The target is a de novo designed protein from a synthetic construct. Its binding site spans helices, strands and loops, with hydrophobic side chains bordered by polar and charged ones. The binder is a nanobody, numbered sequentially rather than by an antibody scheme. All structures and binding effects described here are computed, and none has been measured.

Target sequence: TLQQDRSPDVINIHSLDEYHNIVSENILTVLWFWASDCGPCKEIEEPLKKMAEDFPNVVFAKVNAEENQKIVEKLNVKSLPTAIIAKGGKYLGHVVGADPDRLREKVQNIIANLEHHHHHH

Starting nanobody: QVQLVESGGGLVQAGGSLRLSCAASGITSDFGSVGWYRQAPGKERELVAGISAIFGNTYYADSVKGRFTISRDNAKNTVYLQMNSLKPEDTAVYYCAATSFFDPDDIYWGQGTQVTVSS

Predicted structure:
């Protein structure tokens, strides 16, 4: 469900249809690929929630690799956890591994680049 | 509208080489993976080689390992298949295909390019 005590601002993707709907939106989205047997994935859950709070204009979504094997196969995700950053159906960047500082930095840089290209100075 | 345009096919002697190109706008942003398939007369279409548009890792069919190399050039939005040590058995129509990052159920196909390897 989308309502959980521990991750109210992080969307859980359970199917290809939900993936398609989230990825097609023209809003910056972080797709976080994880699995239940992935120890490092559990270490980043609280940092991910914190990032969702810190970046309210960014959609944070979790993609359970066990439930979404077709997505994992088609994107060729080989390591977990992996974050893919997208907007408007287009890939913008990624971070492999449980590295919340690098993910935050990548997200901040992408936001800055999008805002900079919007201004002509 | 995604369009894939193959080029580089032709007639070549056994032992020779060809380089196929697959051009499409948005390869680094619109696709999850890009691959080459081939279909010989009377046979089913088979995957030959693939490359993740995101991560860059590759896959090869056993029949072409060591002879074919898939690569990409992000500046040109182009994926290449370098085919070396060609054999008559490699004769087929070669198709570029890509999976959508946006909708992974979508597969986009090129028109195909003929490769003919004479003995």
């Amino acid at each position: 469900t989308l309502q959980q005590d521990r991750s109210p601002d992080v969307i859980n993707i359970h199917s290809l249809d939900e993936y398609h709907n989230i990825v097609s939106e023209n809003i910056l989205t972080v797709l976080w690929f994880w699995a239940s047997d992935c120890g490092p994935c559990k270490e980043i859950e609280e940092p991910l929630k914190k990032m969702a709070e810190d970046f309210p204009n960014v959609v944070f979504a979790k993609v359970n690799a066990e439930e979404n094997q077709k997505i994992v196969e088609k994107l060729n995700v080989k390591s977990l956890p992996t974050a893919i950053i997208a907007k408007g159906g287009k890939y913008l960047g990624h971070v492999v591994g449980a590295d919340p500082d690098r993910l935050r930095e990548k997200v901040q840089n992408i936001i800055a680049n999008l805002e900079h290209h919007h201004h002509h100075h | 509208q995604v369009q894939l345009v193959e080029s580089g096919g032709g007639l070549v002697q056994a032992g020779g080489s060809l380089r196929l190109s697959c051009a499409a706008s948005g390869i680094t942003s619109d696709f999850g993976s890009v691959g080459w398939y081939r279909q010989a007369p009377g046979k089913e279409r088979e995957l030959v080689a693939g490359i993740s548009a995101i991560f860059g890792n590759t896959y090869y069919a056993d029949s072409v390992k060591g002879r074919f190399t898939i690569s990409r050039d992000n500046a040109k939005n182009t994926v290449y298949l370098q085919m070396n040590s060609l054999k008559p058995e490699d004769t087929a129509v070669y198709y570029c295909a890509a999976t959508s990052f946006f909708d992974p159920d979508d597969i986009y196909w090129g028109q195909g390019t003929q490769v003919t390897v004479s003995s």

Round 1 makes three replacements in the starting nanobody, the initial working design: p.Asn57Trp, p.Phe101Val and p.Asp103Thr. In CDR2, Asn57 hydrogen-bonds to target Asn76. In CDR3, Phe101 nestles among target Val23, Leu75, Ile84, Ala86 and Tyr91, and Asp103 rests against target His20. Swapped into the working design, the set is predicted to impair binding and is discarded. No reliable pose emerges, but valine may be too small for the hydrophobic pocket that Phe101 fills.

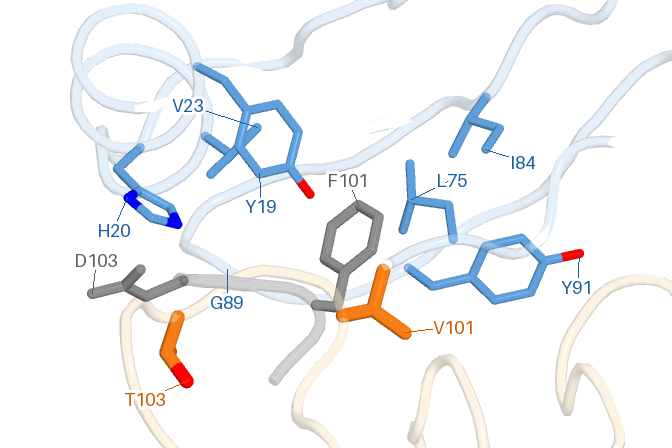
Replacements p.Phe101Val and p.Asp103Thr near target Tyr19, His20, Val23 and Ile84, with old side chains gray, new ones orange and target residues blue. Here and below, any dashes link polar atoms that lie close in one sampled model; some don't hold up in repeat predictions, and the text doesn't count them.

Round 2 introduces p.Asp30Ser and p.Ser33Asn in CDR1 and p.Ile107Asp in CDR3. Asp30 only grazes target Lys90, as Ser33 and Ile107 do target Lys74. According to the model, the combination likely enhances binding, and it becomes the working design. Ser30 hydrogen-bonds to the target backbone at Gly89 and Tyr91, Asn33 does so at Glu73 and Lys74, and Asp107 forms a salt bridge with target Lys74. Turning marginal contacts into polar pairings plausibly explains the gain, though no single replacement can be credited.

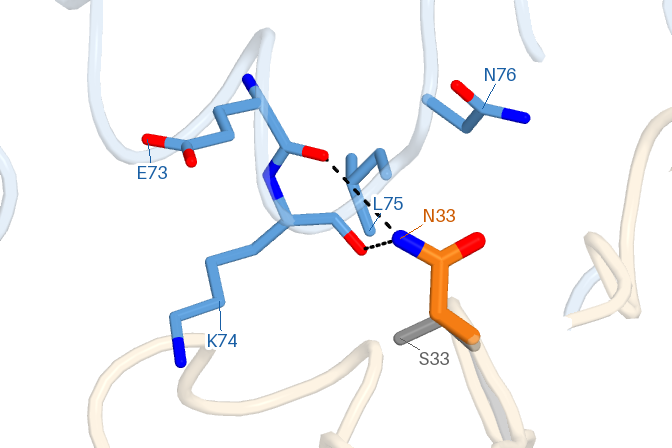
Replacement p.Ser33Asn beside target Glu73, Lys74, Leu75 and Asn76.

Round 3 combines p.Phe101Tyr, p.Phe102Tyr and p.Asp103Gly. Phe101 occupies its pocket, Phe102 lies against target His20 and Ser24, and Asp103 touches target His20. With these introduced, we expect much looser binding, so they are dropped. The model cannot place the variant with confidence. A hydroxyl at 101 may be costly to bury, and glycine may slacken the loop.

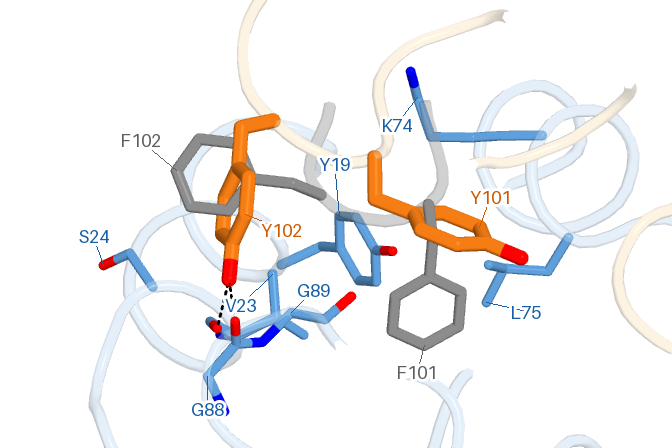
Replacements p.Phe101Tyr and p.Phe102Tyr near target Tyr19, Val23, Ser24 and Leu75.

Round 4 pairs p.Gly32Ile in CDR1 with p.Ser52Asp in CDR2. Gly32 skims target Lys74 and Leu75, while Ser52 sits against target Asn76. The variant's affinity is estimated to be close to that of the working design, which stays. Ile32 meets target Leu75 and Asp52 hydrogen-bonds to target Asn76. However, binder Ile54 loses that leucine and Asn33 loses its bond to target Glu73, so gains and losses may cancel.

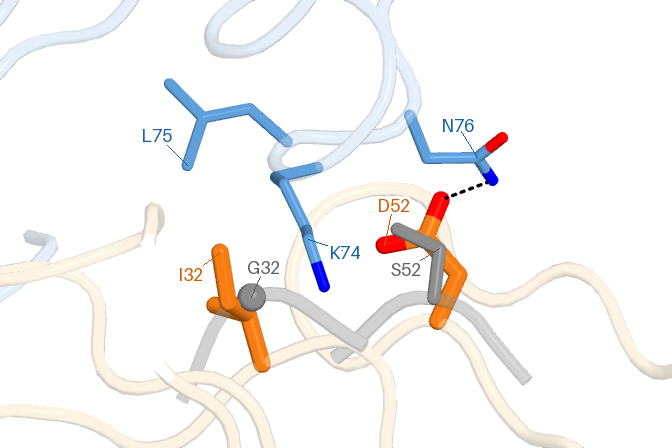
Replacements p.Ser52Asp and p.Gly32Ile beside target Lys74, Leu75 and Asn76.

Round 5 tests p.Phe102Asp and p.Asp106Tyr in CDR3. Phe102 leans on target His20 and Ser24, and Asp106 has no lasting contact. In the working design, the pair boosts predicted binding and is kept. Asp102 makes a backbone hydrogen bond to target His20 and touches target Val23 and Gly89, while binder Phe101 regains contacts with target Lys90 and Tyr91 lost in round 2. A smaller neighbor may let Phe101 settle better. Tyr106 stays clear of the target, but could contribute indirectly.

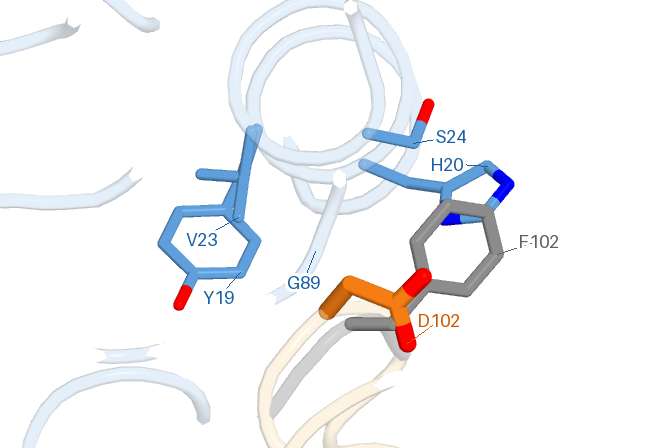
Replacement p.Phe102Asp near target Tyr19, His20, Val23, Ser24 and Gly89.

Round 6 applies p.Gly32Ile, p.Val34Met and p.Ser52Asp. Gly32 brushes target Leu75, Ser52 brushes target Leu75 and Asn76, and Val34 has no persistent partner. The model suggests that these likely have little effect on binding, and they are not adopted. Ile32 reaches target Leu75, while Met34 stays out of the interface. Asp52 and Asn33 hydrogen-bond to target Asn76 as binder Asn57 lets go of it, which looks largely like an exchange of partners.

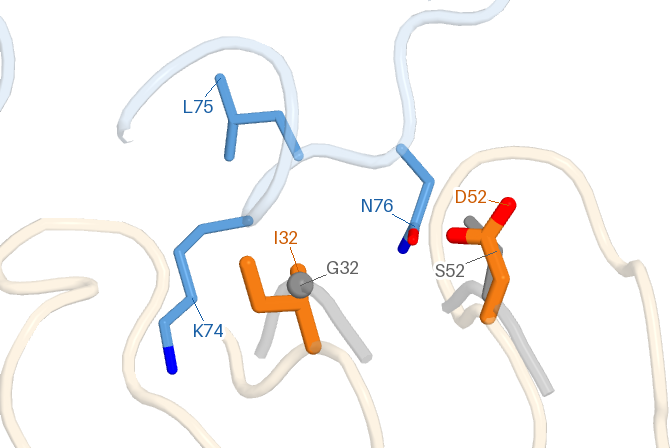
Replacements p.Gly32Ile and p.Ser52Asp with target Lys74, Leu75 and Asn76.

Round 7 brings in p.Ser29Pro, p.Phe55Tyr and p.Asp107Gly. In CDR1, Ser29 adjoins target Gly89. In CDR2, Phe55 covers target Asn76, Val77, Thr82, Ile84 and His94, and in CDR3, Asp107 pairs with target Lys74. On introducing them, we expect far looser binding, and the working design stands. No dependable pose results. Losing the salt bridge, constraining CDR1 or adding a hydroxyl at 55 could each contribute.

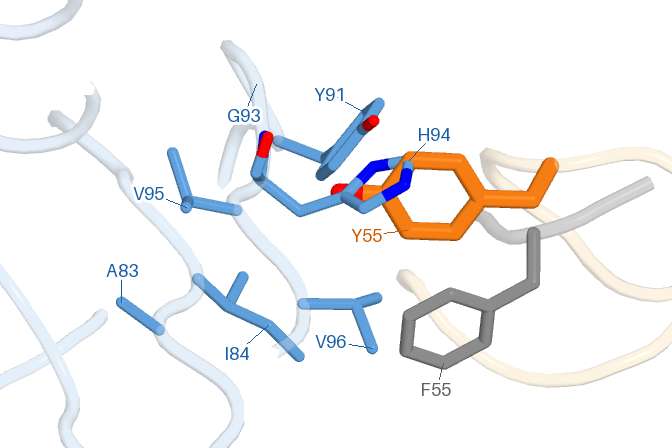
Replacement p.Phe55Tyr, laid onto the earlier design's pose, near target Ile84, Tyr91, His94 and Val96.

Round 8 consists of p.Ser29Asn, p.Phe55Tyr and p.Pro104Asn. Ser29 and Phe55 sit as before, and Pro104 in CDR3 fits against target Leu16, Tyr19 and Lys74. Affinity is estimated to be far lower than that of the working design, and the variant is set aside. Its placement is uncertain. Tyr55 recurs from round 7, but giving up proline's rigid, nonpolar ring could matter as much.

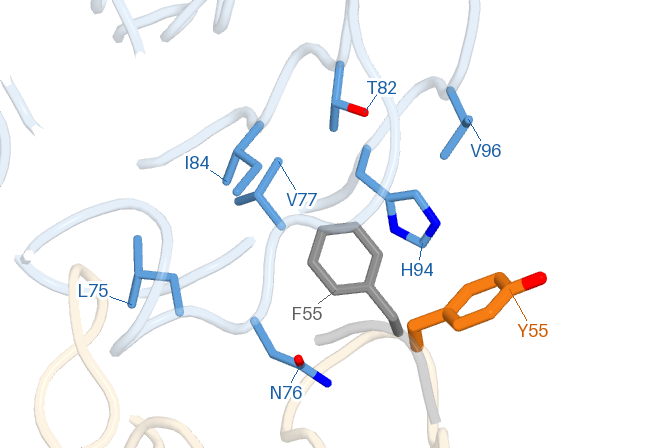
Replacement p.Phe55Tyr, overlaid on the earlier design's pose, near target Asn76, Val77, Thr82 and His94.

Round 9 makes p.Ile54Val, p.Phe101Leu and p.Asp107Ala. Ile54 contacts target Leu75, Ile84 and Tyr91, Phe101 fills the adjoining pocket, and Asp107 bridges to target Lys74. Placed in the working design, the changes are predicted to impair binding severely and are rejected. The model settles on no credible complex. Both hydrophobic replacements are smaller, suggesting that volume matters as well as nonpolar character, although the salt bridge is also removed.

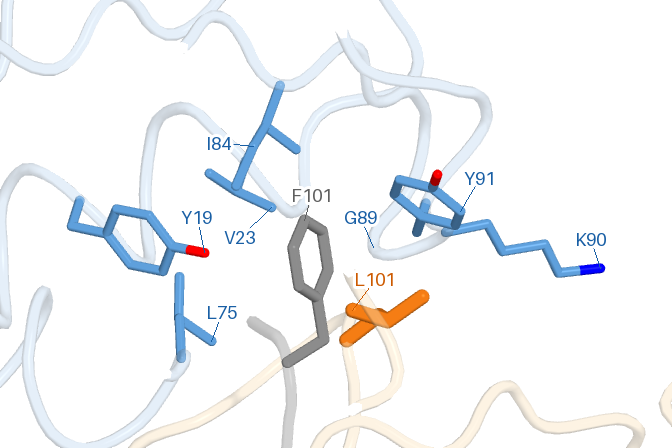
Replacement p.Phe101Leu, laid onto the earlier design's pose, among target Tyr19, Val23, Leu75, Ile84 and Tyr91.

Round 10 tries p.Ser29Gly, p.Asp105Glu and p.Asp107Gly. Ser29 touches target Gly89, Asp105 contacts target Leu16 and forms a salt bridge with target Lys70, and Asp107 pairs with target Lys74. By the model's account, they likely diminish binding greatly, so none is retained. There is no trustworthy pose to inspect. Glutamate keeps the charge but lengthens its reach, and the glycines may make the loops too flexible.

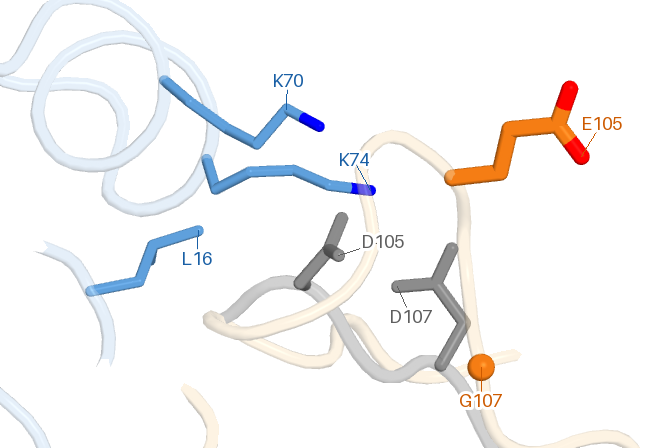
Replacements p.Asp105Glu and p.Asp107Gly, superposed on the earlier design's pose, with target Leu16, Lys70 and Lys74.

Round 11 joins p.Gly32Ile and p.Ser52Asp with p.Ala53Ile in CDR2. Gly32 and Ser52 make only glancing contact around target Leu75 and Asn76, as Ala53 does with target Tyr91. If we introduce all three, we expect tighter binding, and this becomes the working design. As in round 6, Ile32 meets target Leu75, and Asp52 and Asn33 hydrogen-bond to target Asn76. This variant differs from that one in having Ile53 and retaining Val34, yet Ile53 makes no stable target contact, so the contacts do not explain the gain.

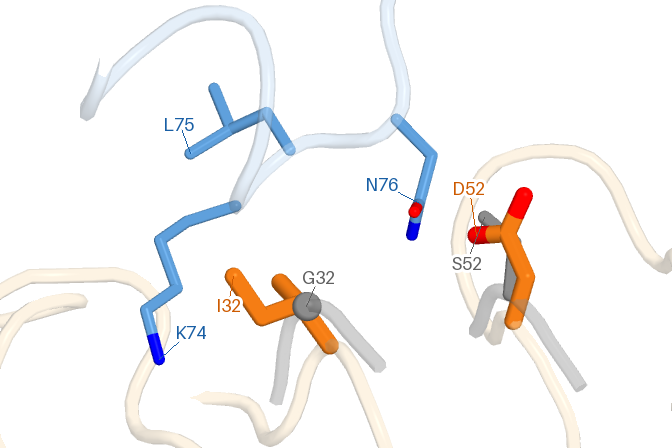
Replacements p.Gly32Ile and p.Ser52Asp next to target Lys74, Leu75 and Asn76.

Round 12 introduces p.Ile32Leu, p.Phe55Val and p.Phe101Tyr. Ile32 touches target Leu75, Phe55 covers target Asn76, Val77, Thr82 and His94, and Phe101 holds the pocket. Estimated affinity is far below that of the working design, which is retained. The nanobody docks differently, with Leu32 at target Tyr91, Val55 at target His20 and Gly89, and Tyr101 at target Val77 and His94. The two phenylalanines may therefore help set its orientation.

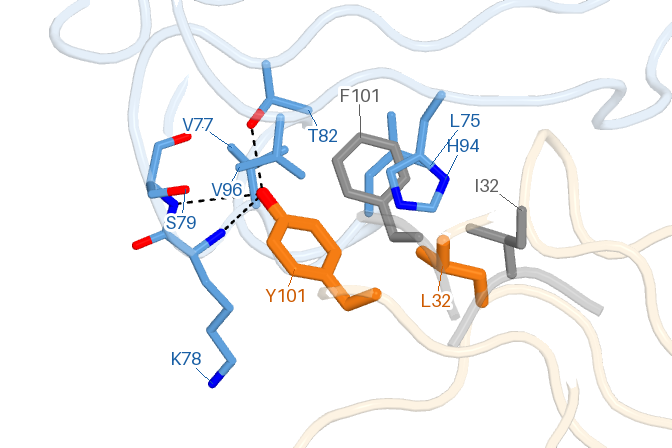
Replacements p.Phe101Tyr and p.Ile32Leu near target Leu75, Val77, Thr82 and His94, with the old binder laid onto the new pose.

Round 13 combines p.Ser30Asp, p.Phe101Gln and p.Pro104Asp. Ser30 bonds to the target backbone at Gly89 and Tyr91, Phe101 sits in the pocket, and Pro104 contacts target Leu16, Tyr19, Lys74 and Leu75. Swapped in, they sharply impair predicted binding and are discarded. No convincing pose is found. Polar groups at 101 and 104 would probably shed water without finding partners on these largely nonpolar surfaces.

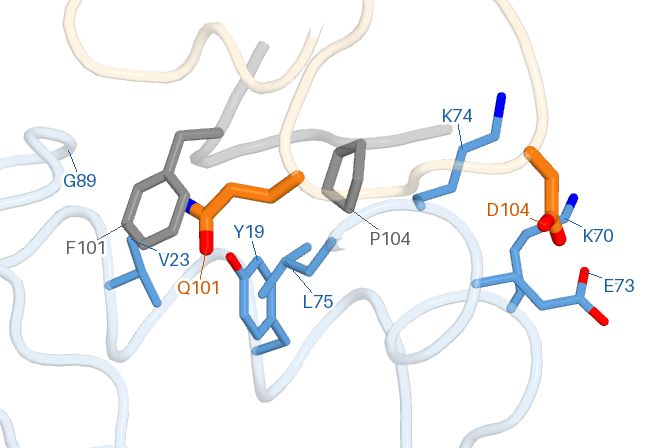
Replacements p.Phe101Gln and p.Pro104Asp, laid onto the earlier design's pose, near target Tyr19, Val23, Lys74 and Leu75.

Round 14 restores two starting residues with p.Asp52Ser and p.Asp102Phe. Asp52 hydrogen-bonds to target Asn76, while Asp102 now bonds to target Ser24 and, through the backbone, to His20. The model indicates that the pair likely diminishes binding considerably, so both aspartates stay. Ser52 keeps the bond to target Asn76, though binder Asn33 loses its own. Phe102 touches target Val23 and Ser24 without either hydrogen bond, and Phe101 loses target Tyr91. Asp107 re-forms a lapsed salt bridge with target Lys74, apparently without compensating. Together with round 5, this hints that position 102 suits a small polar residue.

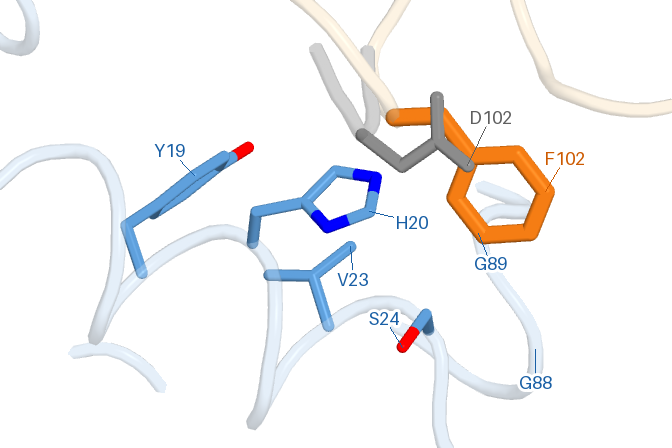
Replacement p.Asp102Phe near target Tyr19, His20, Val23 and Ser24.

Round 15 tests p.Ser29Gly, p.Phe55Leu and p.Asp102Glu. Ser29 hydrogen-bonds to the backbone of target Gly89, Phe55 spans its usual patch, and Asp102 engages target His20 and Ser24. With these in place, we expect much looser binding, and the working design is unchanged. Glu102 preserves the hydrogen bonds, but Gly29 loses its bond and Leu55 no longer reaches target Val77 or Thr82. Positions 29 and 55 are thus the likelier causes.

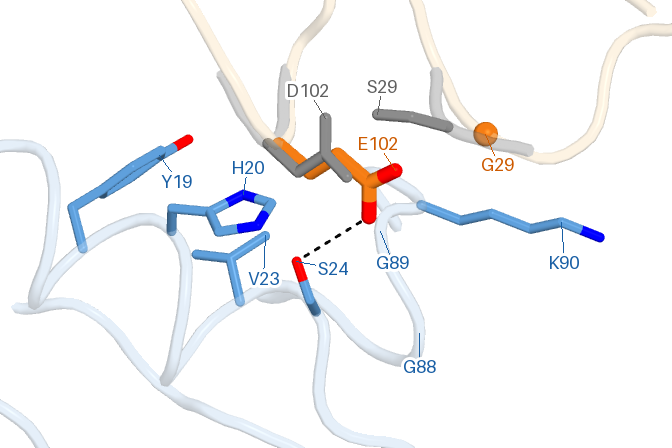
Replacements p.Asp102Glu and p.Ser29Gly near target His20, Ser24, Gly89 and Lys90.

Round 16 pairs p.Asp52Glu with p.Phe55Asp. Asp52 bonds to target Asn76, and Phe55 lies across target Asn76, Val77, Thr82 and His94. The variant's affinity is estimated to be far lower than that of the working design, and it is not kept. The pose shifts: Glu52 trades its hydrogen bond for a salt bridge with target Lys78, Asp55 merely grazes target Val96, and binder Ile54 loses target Tyr91. The new charge pair seemingly cannot make up for the lost aromatic packing.

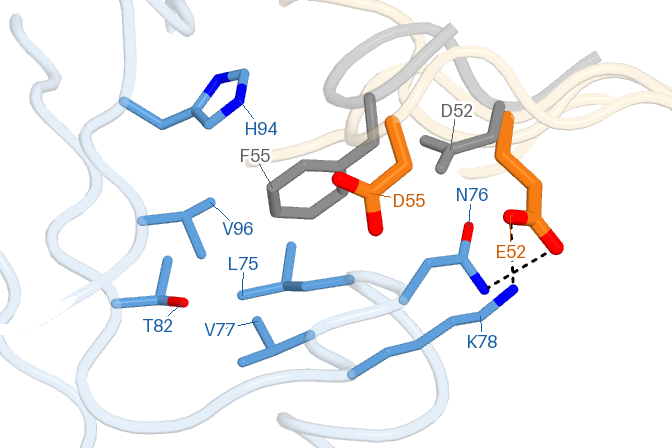
Replacements p.Phe55Asp and p.Asp52Glu near target Asn76, Val77, Lys78, Thr82 and His94.

The best design overall comes from round 11 and carries p.Asp30Ser, p.Gly32Ile, p.Ser33Asn, p.Ser52Asp, p.Ala53Ile, p.Phe102Asp, p.Asp106Tyr and p.Ile107Asp. It is predicted to bind far better than the starting nanobody, with a confidently modelled interface.

Final nanobody: QVQLVESGGGLVQAGGSLRLSCAASGITSSFINVGWYRQAPGKERELVAGIDIIFGNTYYADSVKGRFTISRDNAKNTVYLQMNSLKPEDTAVYYCAATSFDDPDYDYWGQGTQVTVSS

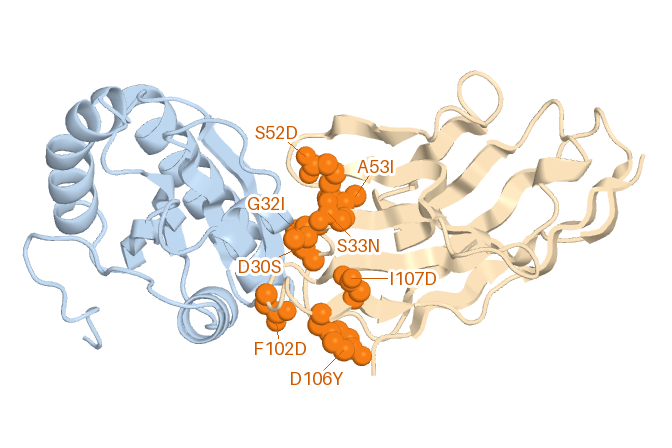
The whole final complex, with the target pale blue, the binder pale orange and side chains that differ from the start as orange spheres.

The predictions favor a hydrophobic center with polar contacts around it, although replacements always come in groups and individual roles are inferred. Binder Phe101 fills the pocket around target Val23, Leu75, Ile84 and Tyr91, and Phe55 covers target Val77, Thr82 and His94. Binder Ile32, Ile54 and Pro104 extend the nonpolar contact.

At the rim, the predictions favor short polar side chains: Ser29 and Ser30 along the target backbone from Gly89 to Tyr91, Asn33 and Asp52 at target Asn76, Asp102 at target His20 and Ser24, and Asp105 opposite target Lys70. Asp107 also appears worth keeping, although its salt bridge is absent from the final model. They disfavor shrinking the hydrophobic anchors, placing polar residues at 55, 101 or 104, and introducing glycine into the contact loops. Every variant that replaces Phe55 or Phe101, even with tyrosine, is predicted to bind less well.